Substitutions in a minibinder against hexitol phosphatase A

The starting design was a 70-residue minibinder that had no reliably predicted position on its target, hexitol phosphatase A from Eubacteriales. All structures and outcomes here were computed rather than measured, and real binding may differ.

Target sequence: MKMTTVLFDLDGTLLPMDNDEFTRGYFRLLTLKLAPHGYDPKQLTAAIWAGMAAMVKNHGSRSNEEAFWEDFLEHYGEKAEADKPLFEEFYRREFQEARKLCGYNPQAAETVHALKEMGIRTGLATNPIFPAVATEARIRWAGLEPSDFELCTTYENTGLCKPDPDYYRDIADRMKVSPKECVMVGNDVTEDMAARKAGMQVFLLTDCLINREHEDIERYPHGSFKEFWDFFDISRFL

Starting binder: STEELLQELIAKGKFPFVFDDDDDDDVLDVVEENYGEKSKETIKAFFDSGITVNELQSRLISAWWKFVRQ

The two are predicted to dock like this:
Amino acid sequence: MKMTTVLFDLDGTLLPMDNDEFTRGYFRLLTLKLAPHGYDPKQLTAAIWAGMAAMVKNHGSRSNEEAFWEDFLEHYGEKAEADKPLFEEFYRREFQEARKLCGYNPQAAETVHALKEMGIRTGLATNPIFPAVATEARIRWAGLEPSDFELCTTYENTGLCKPDPDYYRDIADRMKVSPKECVMVGNDVTEDMAARKAGMQVFLLTDCLINREHEDIERYPHGSFKEFWDFFDISRFL
Amino acid sequence: STEELLQELIAKGKFPFVFDDDDDDDVLDVVEENYGEKSKETIKAFFDSGITVNELQSRLISAWWKFVRQ
């Protein structure tokens, strides 16, 4: 079968980072911004985690944005509704400081652009729990543009989350390809290698590996972008 | 065990708290405030065994994702 499509994760894949360090920095920036507006840092952190759980449990019933805000408004009511512009401003402004927590790998953009020059289709398959403004910022920090991808999953446009195989099937459907034509490239053994359950091939990038369950990574093609090209050369793309 | 403590905290509806990464005492204060003195003593013994705040954070996040995905 001919392979046509490569899907990329973002955090720890195209955009180098320590995921736990980035998570801590995100919450620090958010809570510092919101504290003067009546959001206790500990309560806000807990409410954001609850909203993330609501998105993971959404299972496609609505957008993850809708799932998040429905849950978040149960905590804060009309206050959070009125403060939506403040959260939007956070992603445009204070969130940009989180770039300092990220590295830069020139091979990420080079790989995406080289694949596109070969006529291979590209999609951004990040876990869709961030607003588009935040996802697009992180794409740019990686040296890419949102337009480098036919589809970028965000919490506005997707209602499924990793590692649900239906998340990956939904992407394939929206790109009008079979999962069998796709390779998912990611760094998280649990979240990203789950694409194999959807019928995709997978490649595990190990530069910023996440392996919380301590799986044997020899089960997967793996390595840096150099090893991705070795995998590509033996795959049926061309 | 540490894993059992983390699962118990998550099951009670307590979400992972994101800690500043360099201050064991701040972490212990947060644990005591939210989970009580026994939990504080358990986490302190955990730190005394050489586990870092960052490793505790990673284990909490992992336990939380397992709980959420059930």

1. The first variant combined L5F in helix 1, F15P in the following loop and W64F in helix 4, none of which had defined contacts to lose. The modelled interface improved, and this became the current lead. Binder Pro15 lay against target Ala46 and Trp49, and binder Phe64 also met that tryptophan, while Phe5 found no lasting partner. Covering this nonpolar patch probably helped, though no single substitution could be credited.

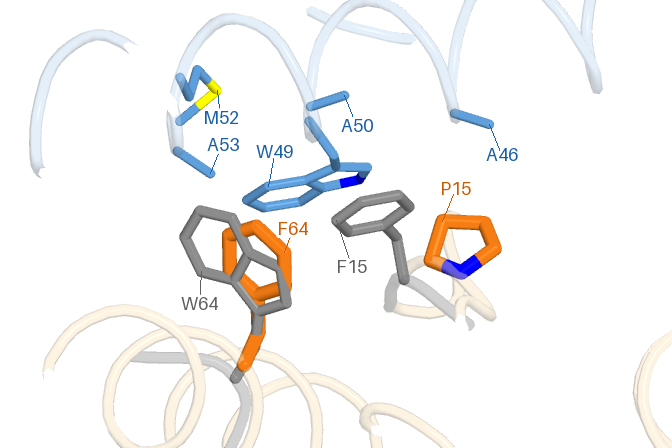
F15P and W64F near target Ala46, Trp49 and Met52, with old side chains gray, new ones orange and target residues blue. Only one of the repeated predictions is pictured each time, with dashes for its possible hydrogen bonds; the text counts only contacts that most of the models share.

2. R69Y replaced a helix 4 arginine that formed a salt bridge with target Glu191. The calculation strongly favored it, making it the current lead. The tyrosine packed against target Val56, Lys162, Pro163 and Glu191 and hydrogen-bonded to Asn127 and Glu191. The binder shifted, its Phe17 taking over from Pro15 and Pro16 on target Trp49. A ring tipped with a hydroxyl seemed well suited to this partly nonpolar, partly polar site.

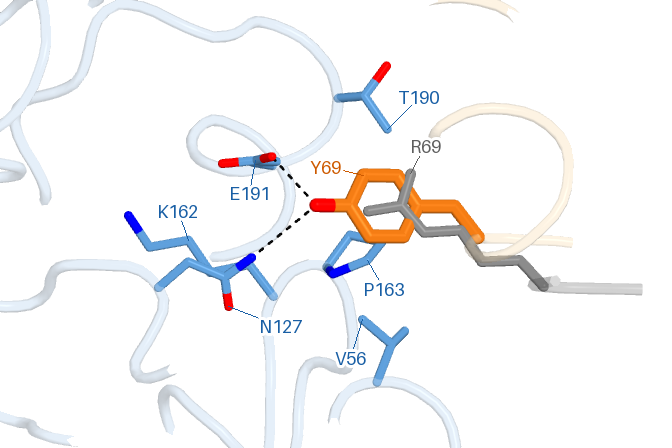
R69Y among target Val56, Asn127, Lys162, Pro163 and Glu191.

3. D26V removed a helix 2 aspartate paired with target Lys42. The variant came out far behind in the prediction and was dropped. Valine made no persistent contact, and binder Phe19 lost its packing on target Arg24, Phe27 and Thr45. The charge pair may have helped position the neighboring loop.

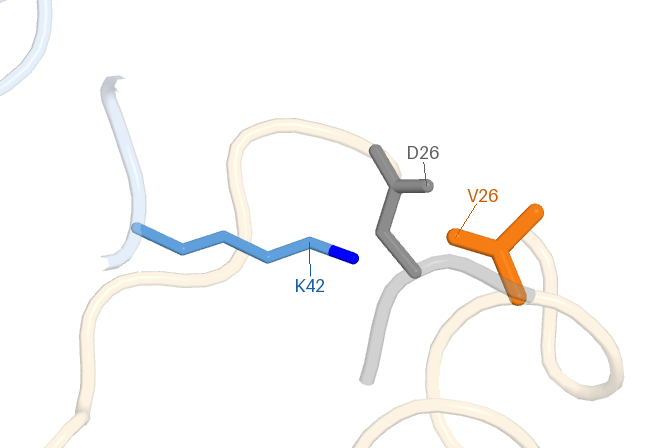
D26V beside target Lys42.

4. V30K, S58R and Y69I were tried together. Binder Val30 had touched target Lys42, binder Ser58 had hydrogen-bonded to target Asp20 and Arg24, and the tyrosine had bonded to target Asn127 and Glu191. The set was strongly disfavored and discarded. No dependable placement remained, possibly because positive charges were added near basic target residues while the tyrosine hydroxyl was removed.

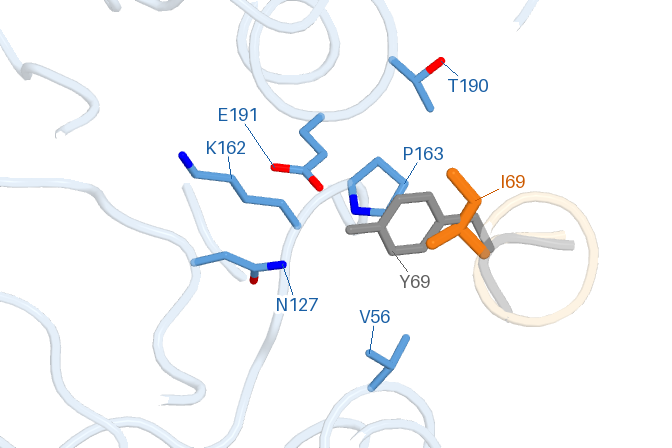
Y69I overlaid on the earlier pose, near target Val56, Asn127 and Glu191.

5. F17L shrank a loop residue that rested on target Trp49. The modelled interface improved greatly, and the variant became the current lead. Leucine itself made no steady contact, but binder Pro16 returned to target Trp49, adding a backbone hydrogen bond, and binder Pro15 regained target Ala46. Removing the ring apparently let the prolines settle, outweighing the packing lost by binder Phe19.

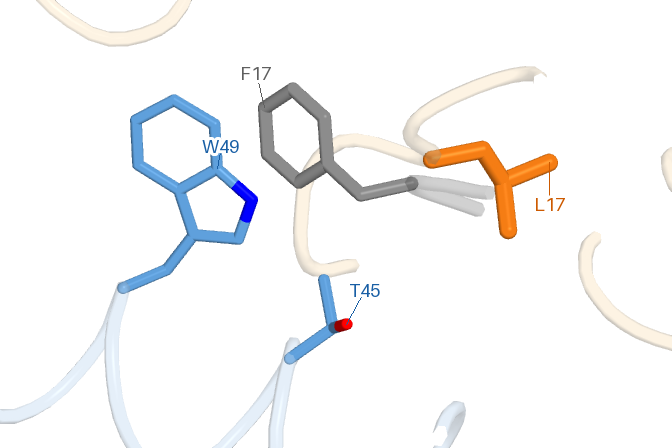
F17L near target Thr45 and Trp49.

6. F19G removed the side chain from a loop residue whose backbone hydrogen-bonded to target Arg24. This was computed to be highly unfavorable and was not kept. Glycine only grazed the arginine, the binder moved, and salt bridges from binder Asp22 and Glu33 to target Arg24 and Lys42 disappeared. The phenylalanine may have maintained the loop's shape.

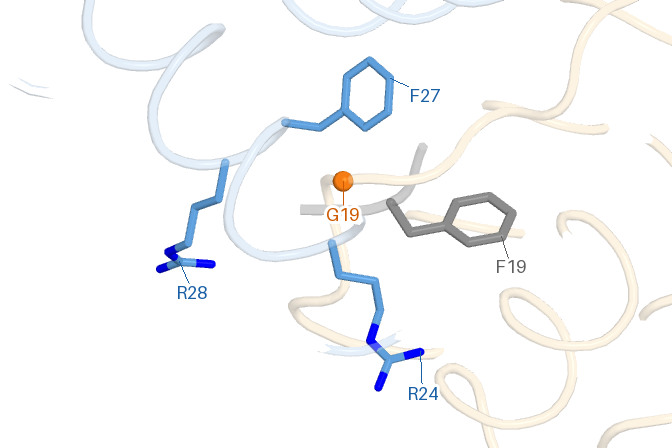
F19G near target Arg24, Phe27 and Arg28, with the old binder overlaid on the new pose.

7. I61M altered a helix 4 residue lying against target Asp20 and Thr23. It came out behind, leaving the current lead in place. Methionine kept both contacts, but binder Phe64 left target Met52, while binder Trp65 reached target Trp49. The branched isoleucine perhaps supported the neighboring packing better.

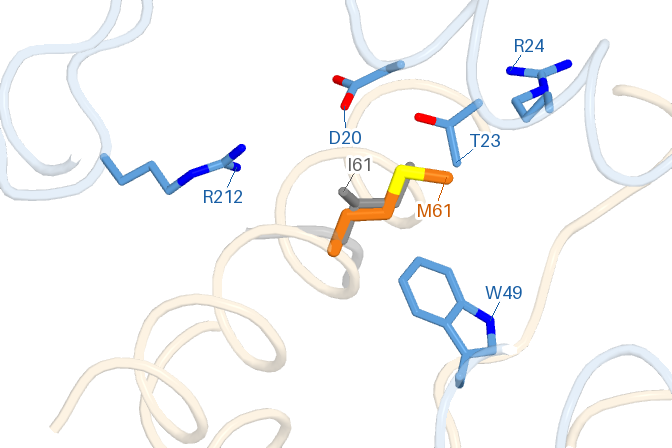
I61M among target Asp20, Thr23 and Trp49.

8. F64L exchanged the helix 4 ring that covered target Trp49, Met52 and Ala53. The substitution was predicted to destabilize the complex severely and was rejected. Leucine reached only the tryptophan, the pose shifted, and binder Val18 lost target Arg24 and Phe27. Spanning this patch likely required the broader aromatic surface.

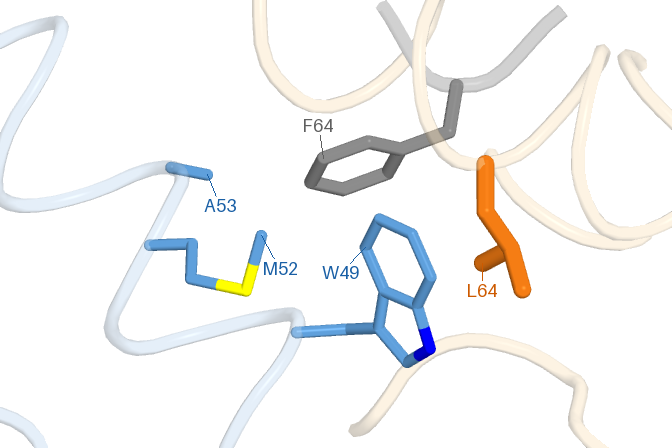
F64L beside target Trp49, Met52 and Ala53.

9. The next variant carried N34D, S39K and Y69R. Binder Asn34 had brushed target Lys42, binder Ser39 in helix 3 had no regular partner, and the tyrosine had engaged target Val56, Asn127, Pro163 and Glu191. The calculation heavily disfavored the combination, which was dropped. The binder could not be placed reliably. Arg69 had allowed a defined pose in variant 1, so the other new charges may have contributed.

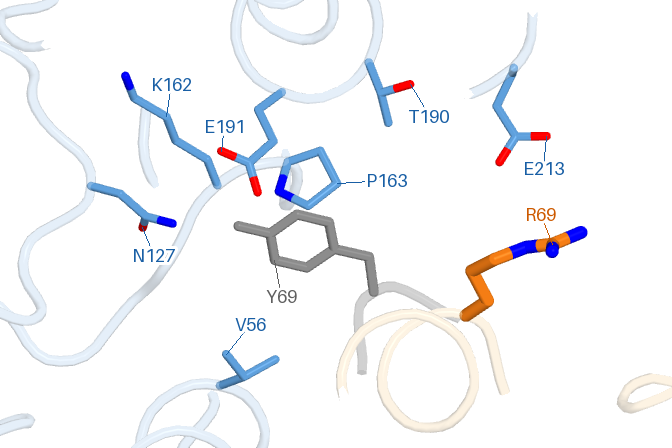
Y69R near target Asn127, Pro163, Glu191 and Glu213.

10. V18D, S58N and I61N changed both the loop and helix 4. The valine had nestled among target Arg24, Phe27, Thr45 and Trp49, the serine had bonded to target Asp20, and the isoleucine had touched target Asp20 and Thr23. The variant fell far behind in the prediction and was set aside. No clear pose emerged, plausibly because two nonpolar packing residues had become polar, though their effects were not separated.

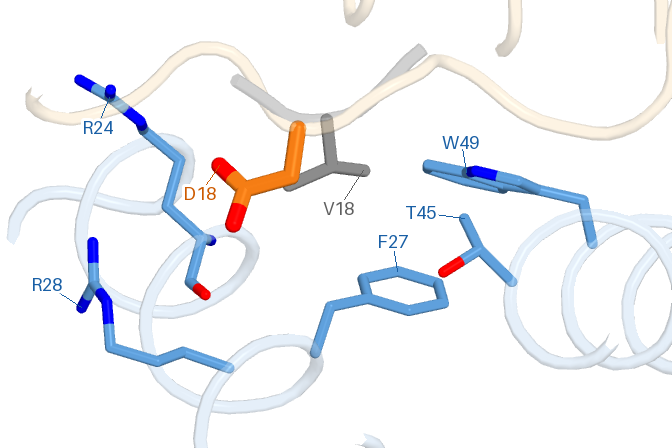
V18D overlaid on the earlier pose, among target Arg24, Phe27, Thr45 and Trp49.

11. N54S shortened a helix 4 residue hydrogen-bonded to target Arg24. The prediction was essentially unchanged, and the current lead stayed. Serine bonded to target Glu21 instead, suggesting a roughly even trade of polar contacts.

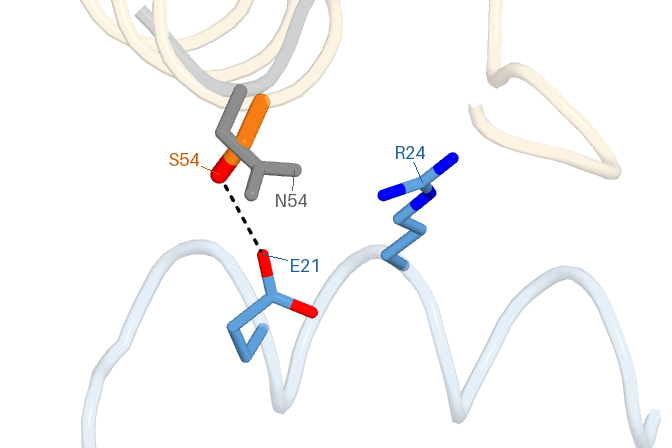
N54S near target Glu21 and Arg24.

12. F19D put an acid at the loop position whose backbone bonded to target Arg24. The modelled interface deteriorated sharply, so phenylalanine was retained. Despite the prospect of a salt bridge, the binder had no trustworthy placement. As with glycine, the loop may have lost its shape, here perhaps also through repulsion from the binder's adjacent run of aspartates.

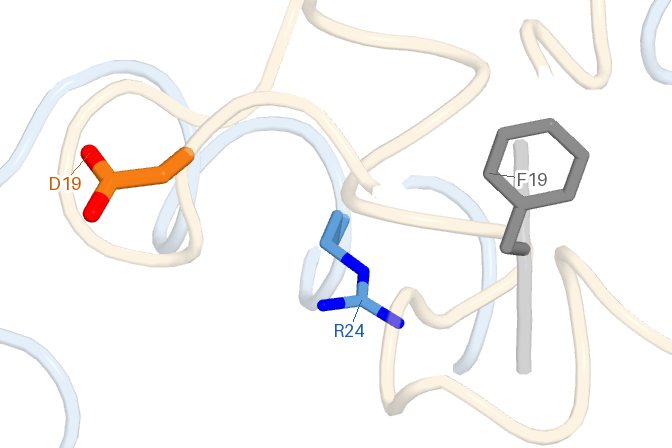
F19D overlaid on the earlier pose, beside target Arg24.

13. D21K, S58H and Y69R came together. The loop aspartate had skimmed target Arg24, the serine had bonded to target Asp20, and the tyrosine to target Asn127 and Glu191. The variant was computed to be unfavorable and was not adopted. The lysine backbone bonded to target Arg24, histidine met target Asp20 and Arg212, and the new arginine paired with target Glu191. Losing the tyrosine's contacts with target Val56 and Asn127, along with other helix 4 packing, may have outweighed these gains.

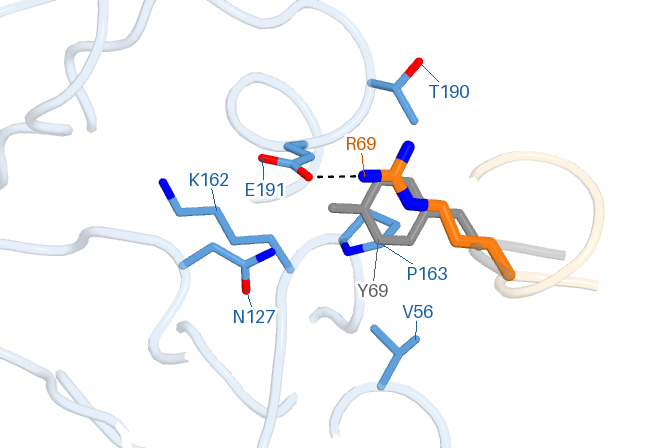
Y69R among target Val56, Asn127, Pro163 and Glu191.

14. P16D replaced the loop proline that held target Trp49 through packing and a backbone hydrogen bond. It was predicted to destabilize the complex greatly and was discarded. Aspartate made only glancing contact with target Lys42, and the salt bridges of binder Asp22 and Glu33 broke. Proline probably supplied both rigidity and a nonpolar face for the indole ring.

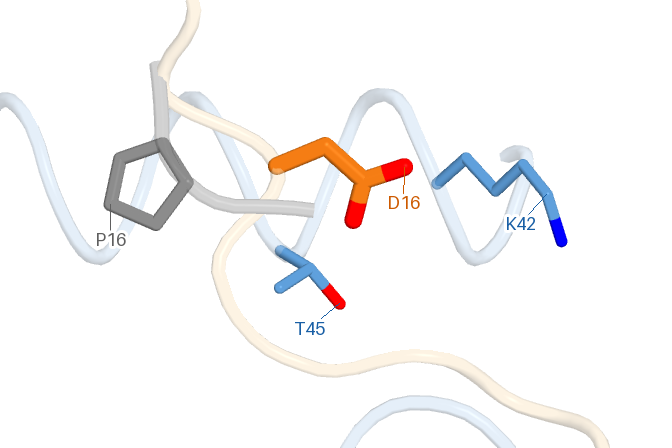
P16D near target Lys42 and Thr45, with the old binder overlaid on the new pose.

15. E33F and N34M in helix 2 accompanied K66Y in helix 4. The glutamate had paired with target Lys42, which the asparagine brushed, and the binder's lysine had lain along target Arg212 and paired with Glu213. The variant came out far behind the current lead. Neither new helix 2 residue held a contact, and the tyrosine merely packed against target Glu213. Exchanging two salt bridges for uncharged bulk likely suited these charged sites poorly.

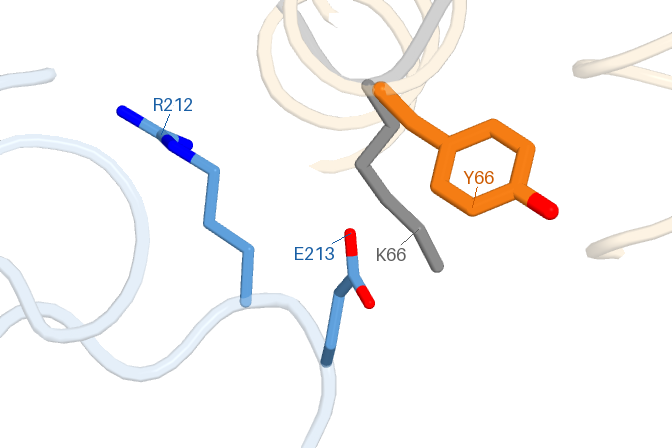
K66Y beside target Arg212 and Glu213.

16. Y69T shortened the residue spanning target Val56, Asn127, Pro163 and Glu191. The modelled interface deteriorated, and tyrosine was kept. Threonine touched only target Pro163, its hydroxyl presumably too close to the backbone to reach the former hydrogen-bond partners.

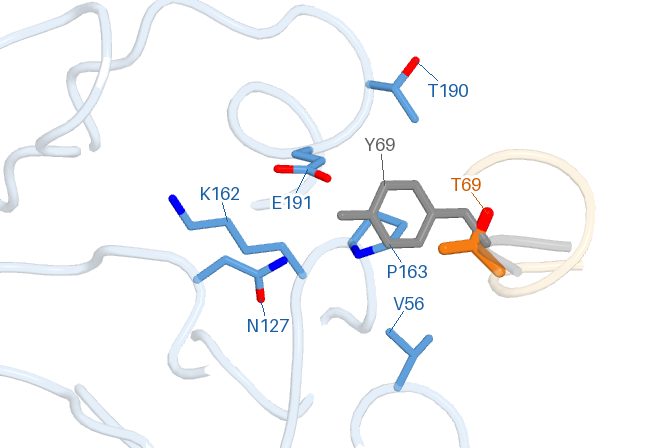
Y69T among target Val56, Asn127, Pro163 and Glu191.

17. F19M, N54T and S62R changed two residues hydrogen-bonded to target Arg24 and a helix 4 serine bonded to target Arg212. The calculation disfavored the set, and it was dropped. Methionine had no stable contact, and the other two only grazed their former partners. Lost hydrogen bonds, altered loop shape and repulsion between arginines could each have contributed.

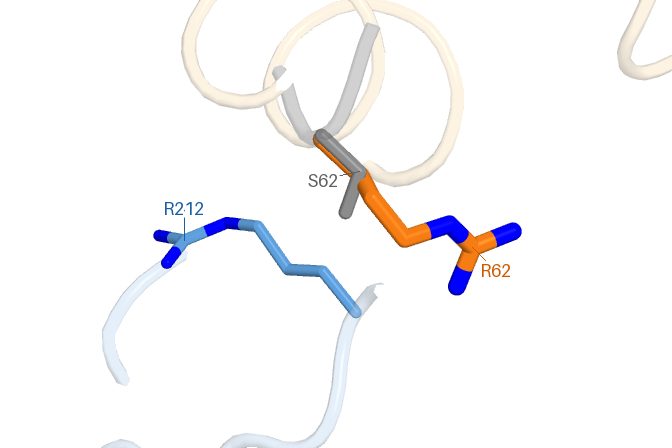
S62R beside target Arg212.

The best design overall was variant 5, carrying L5F, F15P, F17L, W64F and R69Y. It came out far ahead of the start, with a confidently predicted interface.

Final binder: STEEFLQELIAKGKPPLVFDDDDDDDVLDVVEENYGEKSKETIKAFFDSGITVNELQSRLISAFWKFVYQ

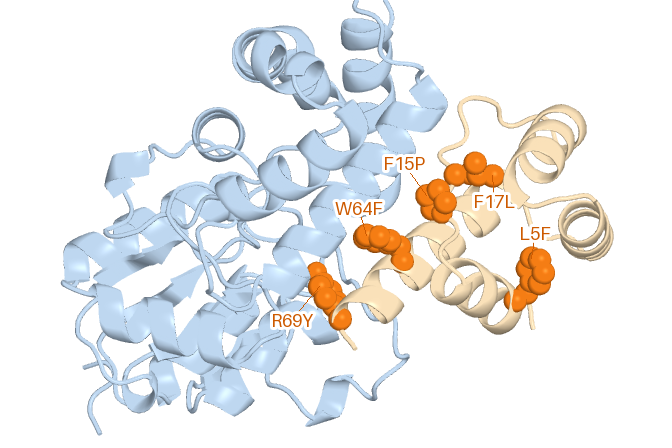
The final complex, with the target pale blue, the binder pale orange and side chains that differ from the start as orange spheres.

The predictions favored a binder that surrounded target Trp49 with nonpolar groups: Pro16 and Val18 from the loop and the Phe64 ring from helix 4, with binder Pro15 on nearby target Ala46. Within the loop they preferred leucine to phenylalanine at 17, but phenylalanine at 19. Along helix 4 they favored isoleucine at 61 and tyrosine at 69, which combined packing on target Val56 and Pro163 with hydrogen bonds to target Asn127 and Glu191. Binder Trp65 and Val68 added packing but were never varied.

Around this core, the favored design paired binder Asp22, Glu33 and Lys66 with target Arg24, Lys42 and Glu213, and used small polar residues at binder positions 54, 58 and 62, with serine tolerated at 54. The calculations argued against losing the rings at 64 and 69, putting aspartate at 16 or 19 or glycine at 19, and replacing the acids near target Lys42 with nonpolar side chains.